# Mutating a nanobody against an Epilithonimonas LuxR-type protein

The target was an HTH luxR-type domain-containing protein from Epilithonimonas.

Target sequence: MIFVLKKIRYTEFKINEVMQDVVLSQDVLSVDSYEEIISLARDNSSEFLFRFKEYYPSFIDKLLEIEPKLKTSELTFCAYLKLNFSTKDIATYTFVTPKAVQNRKNRIRKKLSIDSNIDIYVWFNNIK

Starting nanobody, numbered sequentially along the chain: EVQLVESGGGLVQAGGSLRLSCVASGIDLKNDDNAWYRQPPGNERDWVATINIIATNYADSVKGRFTVSRDNAKNTLYLQMNSLEPEDTATYYCWDDDDRIWGQGTLVTVSS

Predicted starting complex, target first:
Amino acid sequence: MIFVLKKIRYTEFKINEVMQDVVLSQDVLSVDSYEEIISLARDNSSEFLFRFKEYYPSFIDKLLEIEPKLKTSELTFCAYLKLNFSTKDIATYTFVTPKAVQNRKNRIRKKLSIDSNIDIYVWFNNIK
Amino acid sequence: EVQLVESGGGLVQAGGSLRLSCVASGIDLKNDDNAWYRQPPGNERDWVATINIIATNYADSVKGRFTVSRDNAKNTLYLQMNSLEPEDTATYYCWDDDDRIWGQGTLVTVSS
């Protein structure tokens, strides 16, 4: 009995420590929050960007420091890239061609002054 | 008729305040990307502030002094301008990006 209670208490302590580390990280969401964001993106929901900003406020703030004139549609597209959506995924979810998505990537790269030597997904992943 | 009409410009002494209004008709500003621009005498039109559904943002030259806001019930965009400087002298324009419409402008003159 005492051995079992000590083991349960140690496991609870370890779980709480991991959860605290996750909560302290601005780039890491709970599983439920991540699934919600992904579902909103896949459904092309009008609430996507609003929910995304709640979970990734530092990312949105940093983008607006770099380019204060970013439009809602451009912020939404950057959010897709932050979530690591492929060209095909974005084309499927937004009902456009993959070429149209690639053209949007090129325009965003120019607007954000992303160096041609840097992979666009790496660039967005480096924004916290 | 679809239009944006700015008002509230005028002559003000440095350090003073003005509140600009931009009333929309024929379109709905709610959920749009709206902006204020300004054109100093003899110069190009410069971006001042943007408001959309998730954020407001400002040019560095006006941060902390200007505040953009929107009253959806009145279909009106506002620019509160505090601590005005002579360099803020310009014709101020509102912009609706979703419908790609400019207002006609309102002149602000800041004297030293």
């Amino acid at each position: 009995m005492i051995f079992v209670l000590k083991k349960i208490r140690y496991t609870e302590f370890k779980i709480n420590e991991v959860m605290q580390d996750v909560v302290l990280s601005q780039d890491v969401l709970s599983v439920d929050s991540y699934e919600e964001i992904i579902s909103l993106a896949r459904d092309n929901s009008s609430e996507f960007l609003f929910r995304f900003k709640e979970y990734y406020p530092s990312f949105i703030d940093k983008l607006l420091e770099i380019e204060p004139k970013l439009k809602t549609s451009e912020l939404t597209f950057c959010a897709y890239l932050k979530l690591n959506f492929s060209t095909k995924d974005i084309a499927t979810y937004t009902f456009v061609t993959p070429k149209a998505v690639q053209n949007r990537k090129n325009r965003i790269r120019k607007k954000l002054s992303i160096d041609s030597n840097i992979d666009i997904y790496v660039w967005f992943n480096n924004i916290k | 008729e679809v239009q944006l009409v700015e008002s509230g410009g005028g002559l003000v002494q440095a350090g003073g305040s003005l509140r600009l209004s931009c009333v929309a008709s024929g379109i709905d500003l709610k959920n749009d990307d709206n902006a204020w621009y300004r054109q100093p005498p003899g110069n190009e039109r410069d971006w001042v502030a943007t408001i959309n559904i998730i954020a407001t943002n400002y040019a560095d030259s006006v941060k902390g002094r200007f505040t953009v806001s929107r009253d959806n019930a009145k279909n009106t965009l506002y620019l509160q301008m505090n601590s005005l400087e002579p360099e803020d002298t310009a014709t101020y324009y509102c912009w609706d990006d979703d419908d790609r419409i400019w207002g006609q402008g309102t002149l602000v003159t800041v004297s030293s």

All structures and outcomes here were computed, and none was measured in an experiment.

## Around target K71 and T72

The first candidate carried I53F in the nanobody's CDR2, where the isoleucine rested against target T72. Predicted binding was weaker than for the starting design, and the mutation was dropped. The variant could not be placed reliably on the target, so its contacts were unknown, but a rigid aromatic ring may have been too bulky for this spot.

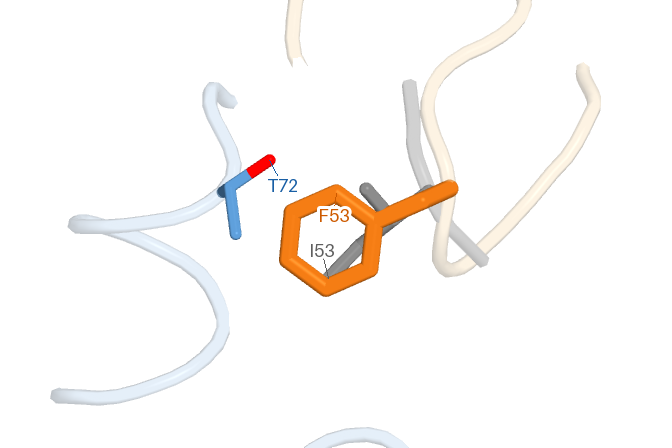
Close-up of I53F beside target T72, with the old side chain in gray, the new one in orange and target residues in blue. Only one of the repeated predictions is pictured each time, with dashes for its possible hydrogen bonds; the discussion ignores those that don't recur across predictions.

Next came D33G in CDR1. The aspartate lay against target K71 and T72 and hydrogen-bonded to both the backbone and the side chain of T72. Glycine weakened predicted binding and left the docking uncertain. With no side chain to accept those hydrogen bonds, it probably deprived the loop of an anchor.

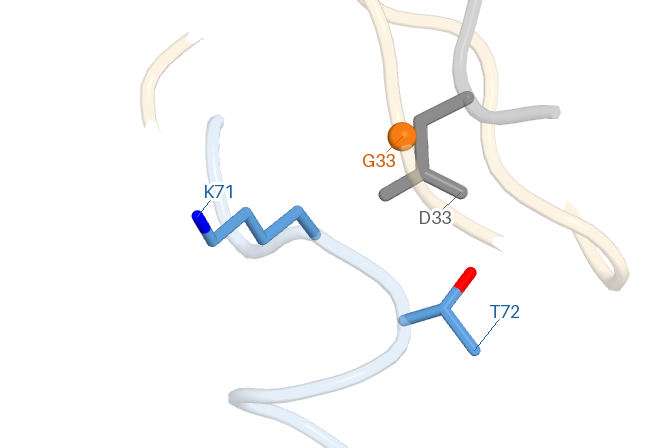
The D33G mutation with target K71 and T72.

In CDR3, D97P replaced an aspartate that touched target K71 and formed a salt bridge with it. Predicted binding became stronger, and this was now the best design so far. Proline gave up the salt bridge but stayed against the lysine. Over in CDR2, N52 gained a hydrogen bond to the backbone of target L70, while I53 reached target F50 and made a hydrogen bond from its own backbone to T72. Proline restricts backbone motion, so it may have held CDR3 in a shape that let the whole nanobody sit better.

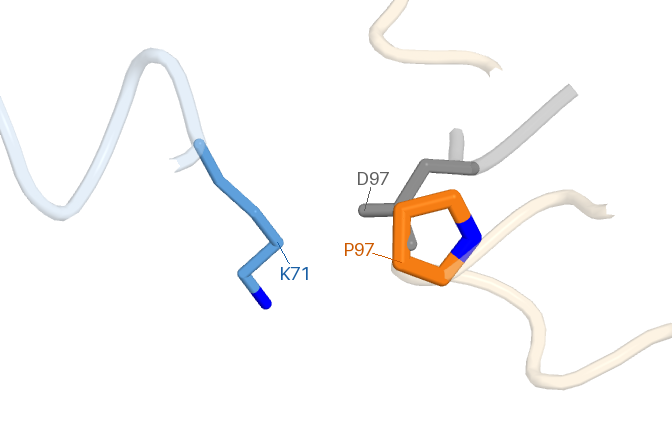
The D97P mutation next to target K71.

With P97 in place, D33E lengthened the side chain that touched target K71 and hydrogen-bonded to T72. The result was much weaker predicted binding, with no dependable model of the complex. Glutamate kept the negative charge, so charge alone was not enough. Its extra carbon probably pushed the carboxylate out of position.

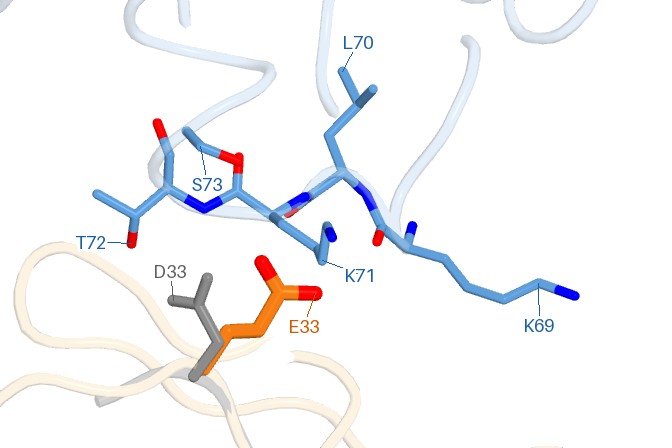
The D33E variant laid onto the earlier design's pose, near target K69 through S73.

## The helical patch and its neighbours

I54W changed a CDR2 residue that nestled among target L49, F50, K53, I60 and L75, with its backbone hydrogen-bonded to target K53. Predicted binding was far weaker, and the nanobody found no convincing placement. This largely hydrophobic patch on the target's helices suits a nonpolar side chain, but tryptophan's double ring was probably more than it could hold.

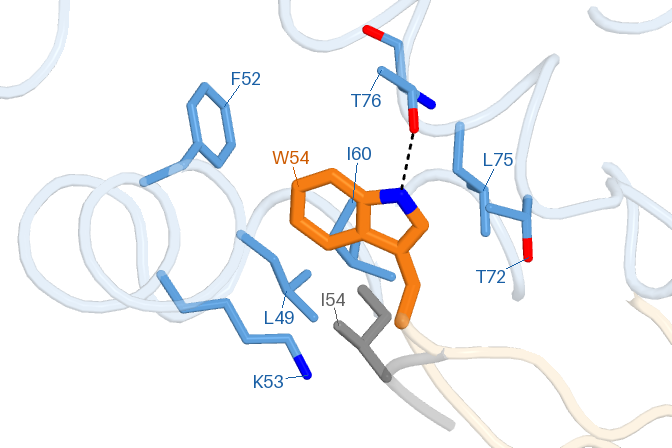
The I54W mutation among target residues including L49, K53, I60 and L75.

P97A swapped the CDR3 proline lying against target K71 for alanine. It made predicted binding much weaker, and the binding arrangement became unclear. Alanine lacks a charge just as proline does, which suggests that the earlier gain depended on the ring's shape or stiffness more than on removing an acid.

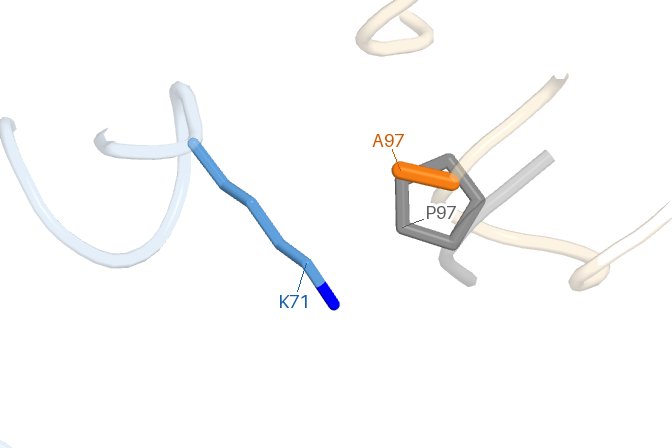
The P97A mutation beside target K71.

Back in CDR1, D33N turned the carboxylate that met target K71 and T72 into an amide. Despite the similar size, predicted binding was far weaker and no trustworthy complex emerged. Asparagine loses the charge and trades an accepting oxygen for a donating nitrogen, which may have been a poor match for the donors on T72.

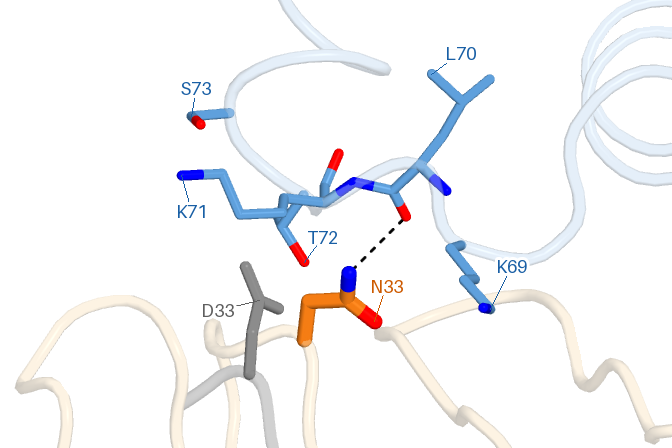
The D33N mutation with the target stretch from K69 to S73.

The next candidate was I53L. By this point the nanobody's isoleucine touched target L49, F50 and T72 and kept its backbone hydrogen bond to T72. Leucine strengthened predicted binding and joined P97 in the best design so far. Its partners were exactly the same, so the contacts did not explain the gain. One possibility is that branching a carbon farther from the backbone gave a snugger fit.

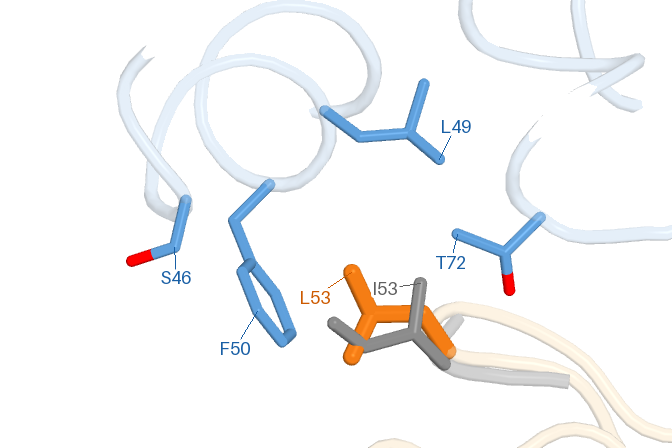
The I53L mutation with target S46, L49, F50 and T72.

## Along the target's P68 to K71 loop

N57S shortened a CDR2 asparagine that now touched only target P68, having lost its initial hydrogen bond to the backbone of target L64. Predicted binding was essentially unchanged, so asparagine stayed. Serine remained against P68 and added a hydrogen bond to its backbone. That bond may simply have made up for the smaller side chain.

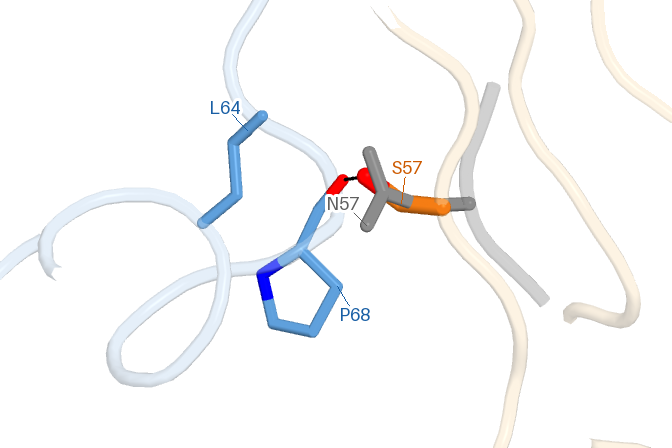
The N57S mutation near target L64 and P68.

R100K altered a CDR3 arginine that had started near the like charge of target K71 but no longer made any consistent contact. It made no real difference to predicted binding and was not kept. Lysine also stayed clear of the target, and exchanging one positive residue for another away from the interface presumably changed little.

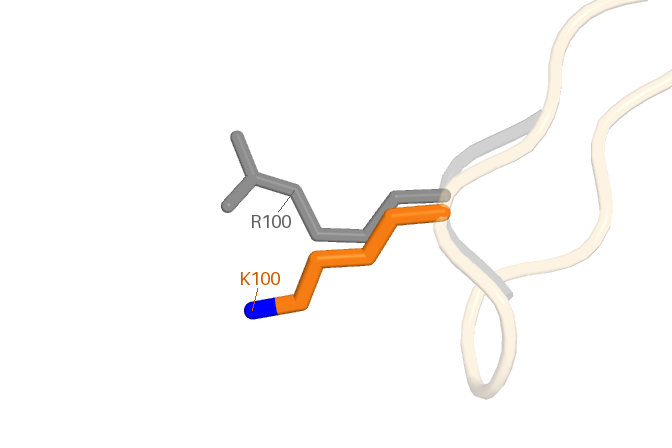
The R100K mutation, with no target residue close enough to be drawn.

D33S put a small hydroxyl in place of the aspartate that contacted target K71 and T72. Predicted binding was weaker than for the best design so far. Serine preserved the hydrogen bonds to T72 and still touched K71, but it no longer sat snugly against T72. Together with the glycine, glutamate and asparagine results, this suggested that the site favored aspartate's particular combination of length and charge.

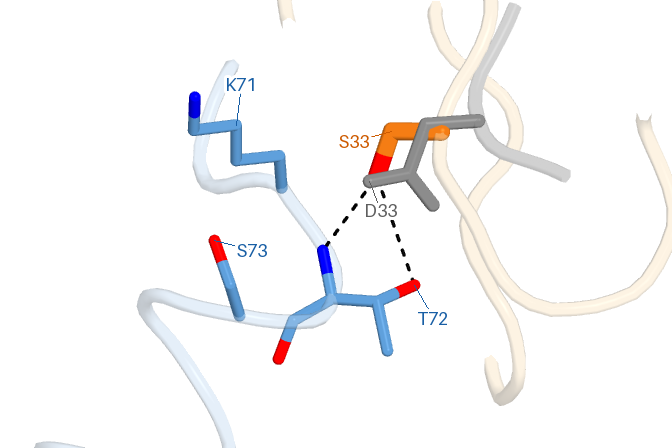
The D33S mutation with target K71, T72 and S73.

In CDR2, N52S replaced the asparagine that hydrogen-bonded to the backbone of target L70. This candidate had weaker predicted binding. The hydrogen bond disappeared, and serine only grazed target L70, T72 and L75. It was probably too short to reach the backbone as the amide had.

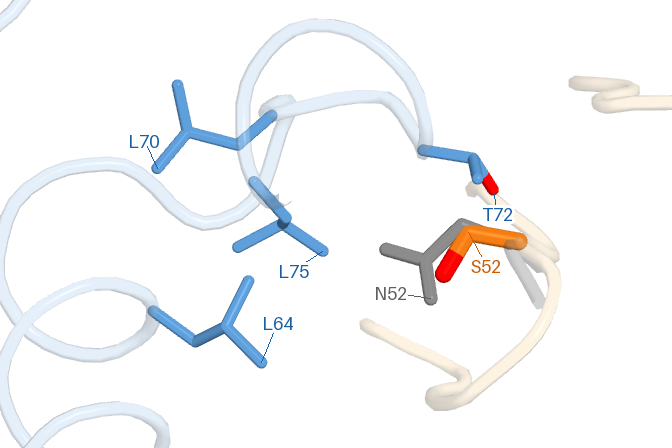
The N52S mutation among target L64, L70, T72 and L75.

P97R introduced a long, positive side chain where proline met target K71. Predicted binding became much weaker, and the model could not settle on a docked position. Repulsion from the lysine may have contributed, but neutral alanine had also fared badly, so losing the proline ring could have been enough.

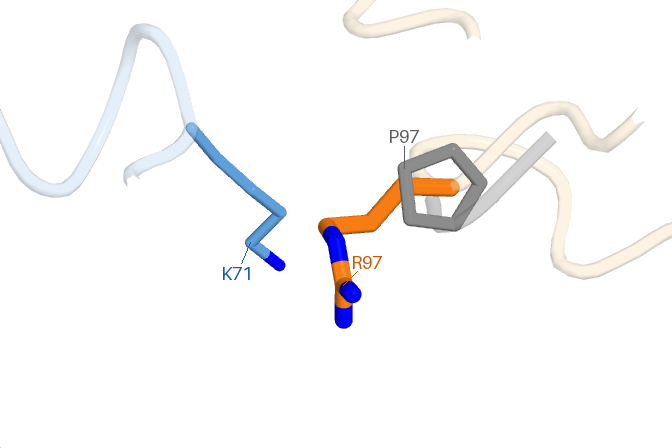
The P97R variant laid onto the earlier design's pose, beside target K71.

## CDR2 against the helices

L53V trimmed the nanobody leucine that touched target L49, F50 and T72. With valine there, predicted binding was weaker. The contact with T72 and the backbone hydrogen bond survived, but L49 and F50 were out of reach. The position seemed to need a side chain long enough to bridge to that hydrophobic pair.

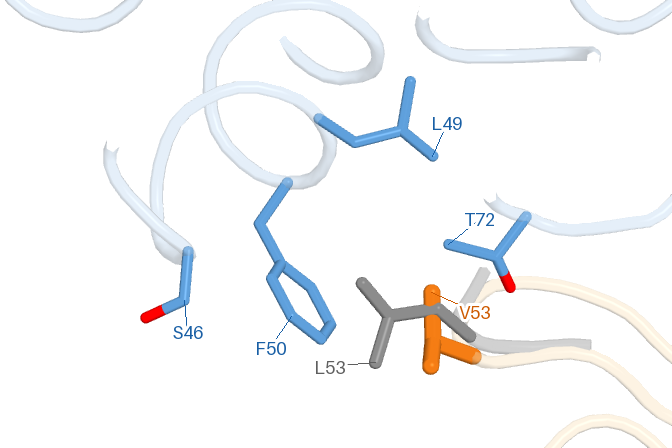
The L53V mutation with target S46, L49, F50 and T72.

N57T placed threonine where the asparagine rested on target P68. Stronger predicted binding made this the best design so far. Like serine, threonine touched P68 and hydrogen-bonded to its backbone, but it also reached target L64. Since serine had brought no gain, the extra methyl group and its nonpolar contact were the likely difference.

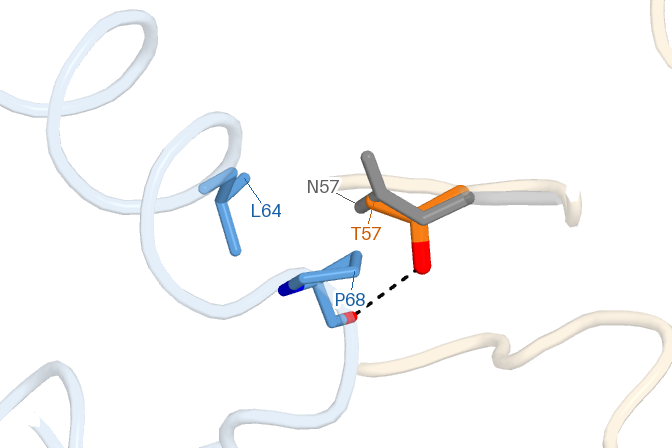
The N57T mutation beside target L64 and P68.

I54V removed a carbon from the isoleucine seated among target L49, F50, K53, I60 and L75. Predicted binding stayed about the same, and isoleucine was retained. Valine lost I60 and L75 while keeping the other contacts and its backbone hydrogen bond to target K53. The patch apparently tolerated a little empty space much better than it had tolerated tryptophan's bulk.

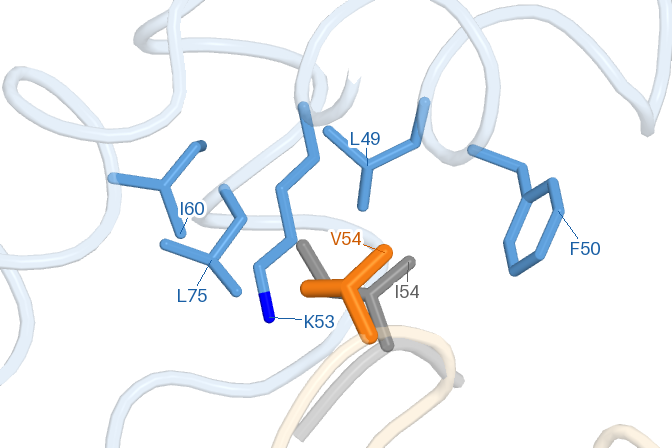
The I54V mutation among target L49, F50, K53, I60 and L75.

L53P replaced the leucine that lay against target L49, F50 and T72 and hydrogen-bonded to T72 through its backbone. Predicted binding was far weaker. Proline touched only F50, and the backbone hydrogen bond was gone. Nanobody N52 also lost its bond to target L70, and I54 drew away from target I60. Proline has no backbone NH to donate, and its ring probably distorted this stretch of CDR2.

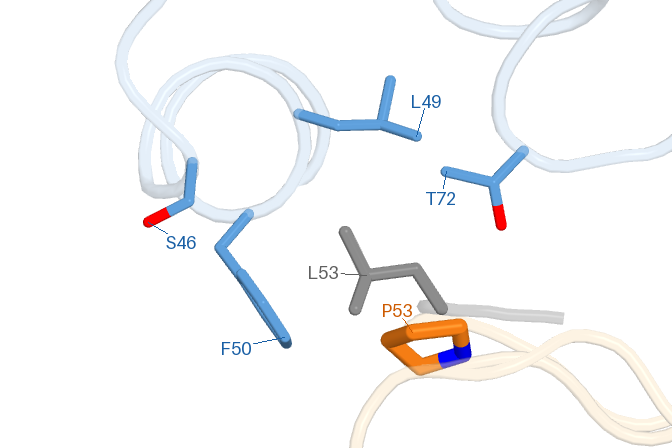
The L53P mutation with target S46, L49, F50 and T72.

## What this target wants

The best design overall combined D97P, I53L and N57T. Its predicted binding was much stronger than that of the starting nanobody, although its modelled interface was only moderately confident.

Final sequence: EVQLVESGGGLVQAGGSLRLSCVASGIDLKNDDNAWYRQPPGNERDWVATINLIATTYADSVKGRFTVSRDNAKNTLYLQMNSLEPEDTATYYCWDPDDRIWGQGTLVTVSS

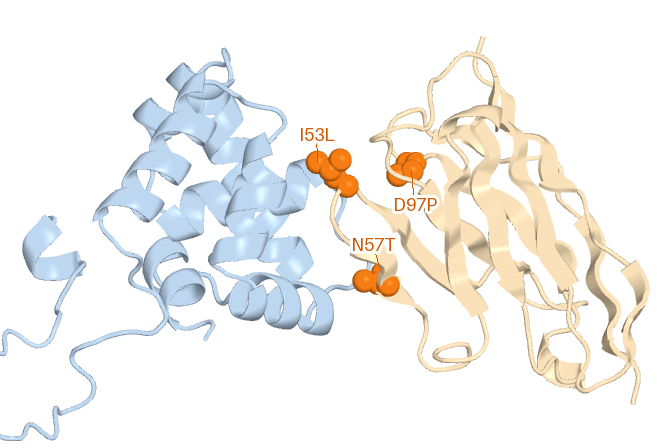
The final complex, with the target in pale blue, the nanobody in pale orange and the side chains that differ from the start as orange spheres.

On the helical patch around target L49 and F50, the predictions favored medium-sized aliphatic side chains from CDR2. Leucine did best at nanobody position 53, with a backbone free to hydrogen-bond to target T72, while isoleucine or valine served at position 54.

Along the target's P68 to T72 stretch, they favored polar groups of the right length: nanobody D33 for target T72, N52 for the backbone of L70, and T57 for the backbone of P68, with a methyl group to meet L64. Beside target K71, proline at position 97 was preferred even to a salt-bridging aspartate. In the final model, nanobody D98 formed a salt bridge with that lysine and framework W47 lay against target P68 and K69, though neither residue was mutated. Position 100 made no lasting contact and accepted either arginine or lysine.

The predictions argued against aromatic bulk at nanobody positions 53 and 54, valine or proline at 53, and shortening N52 to serine. Above all, they favored leaving D33 and P97 in place, since every replacement tried for either one weakened predicted binding.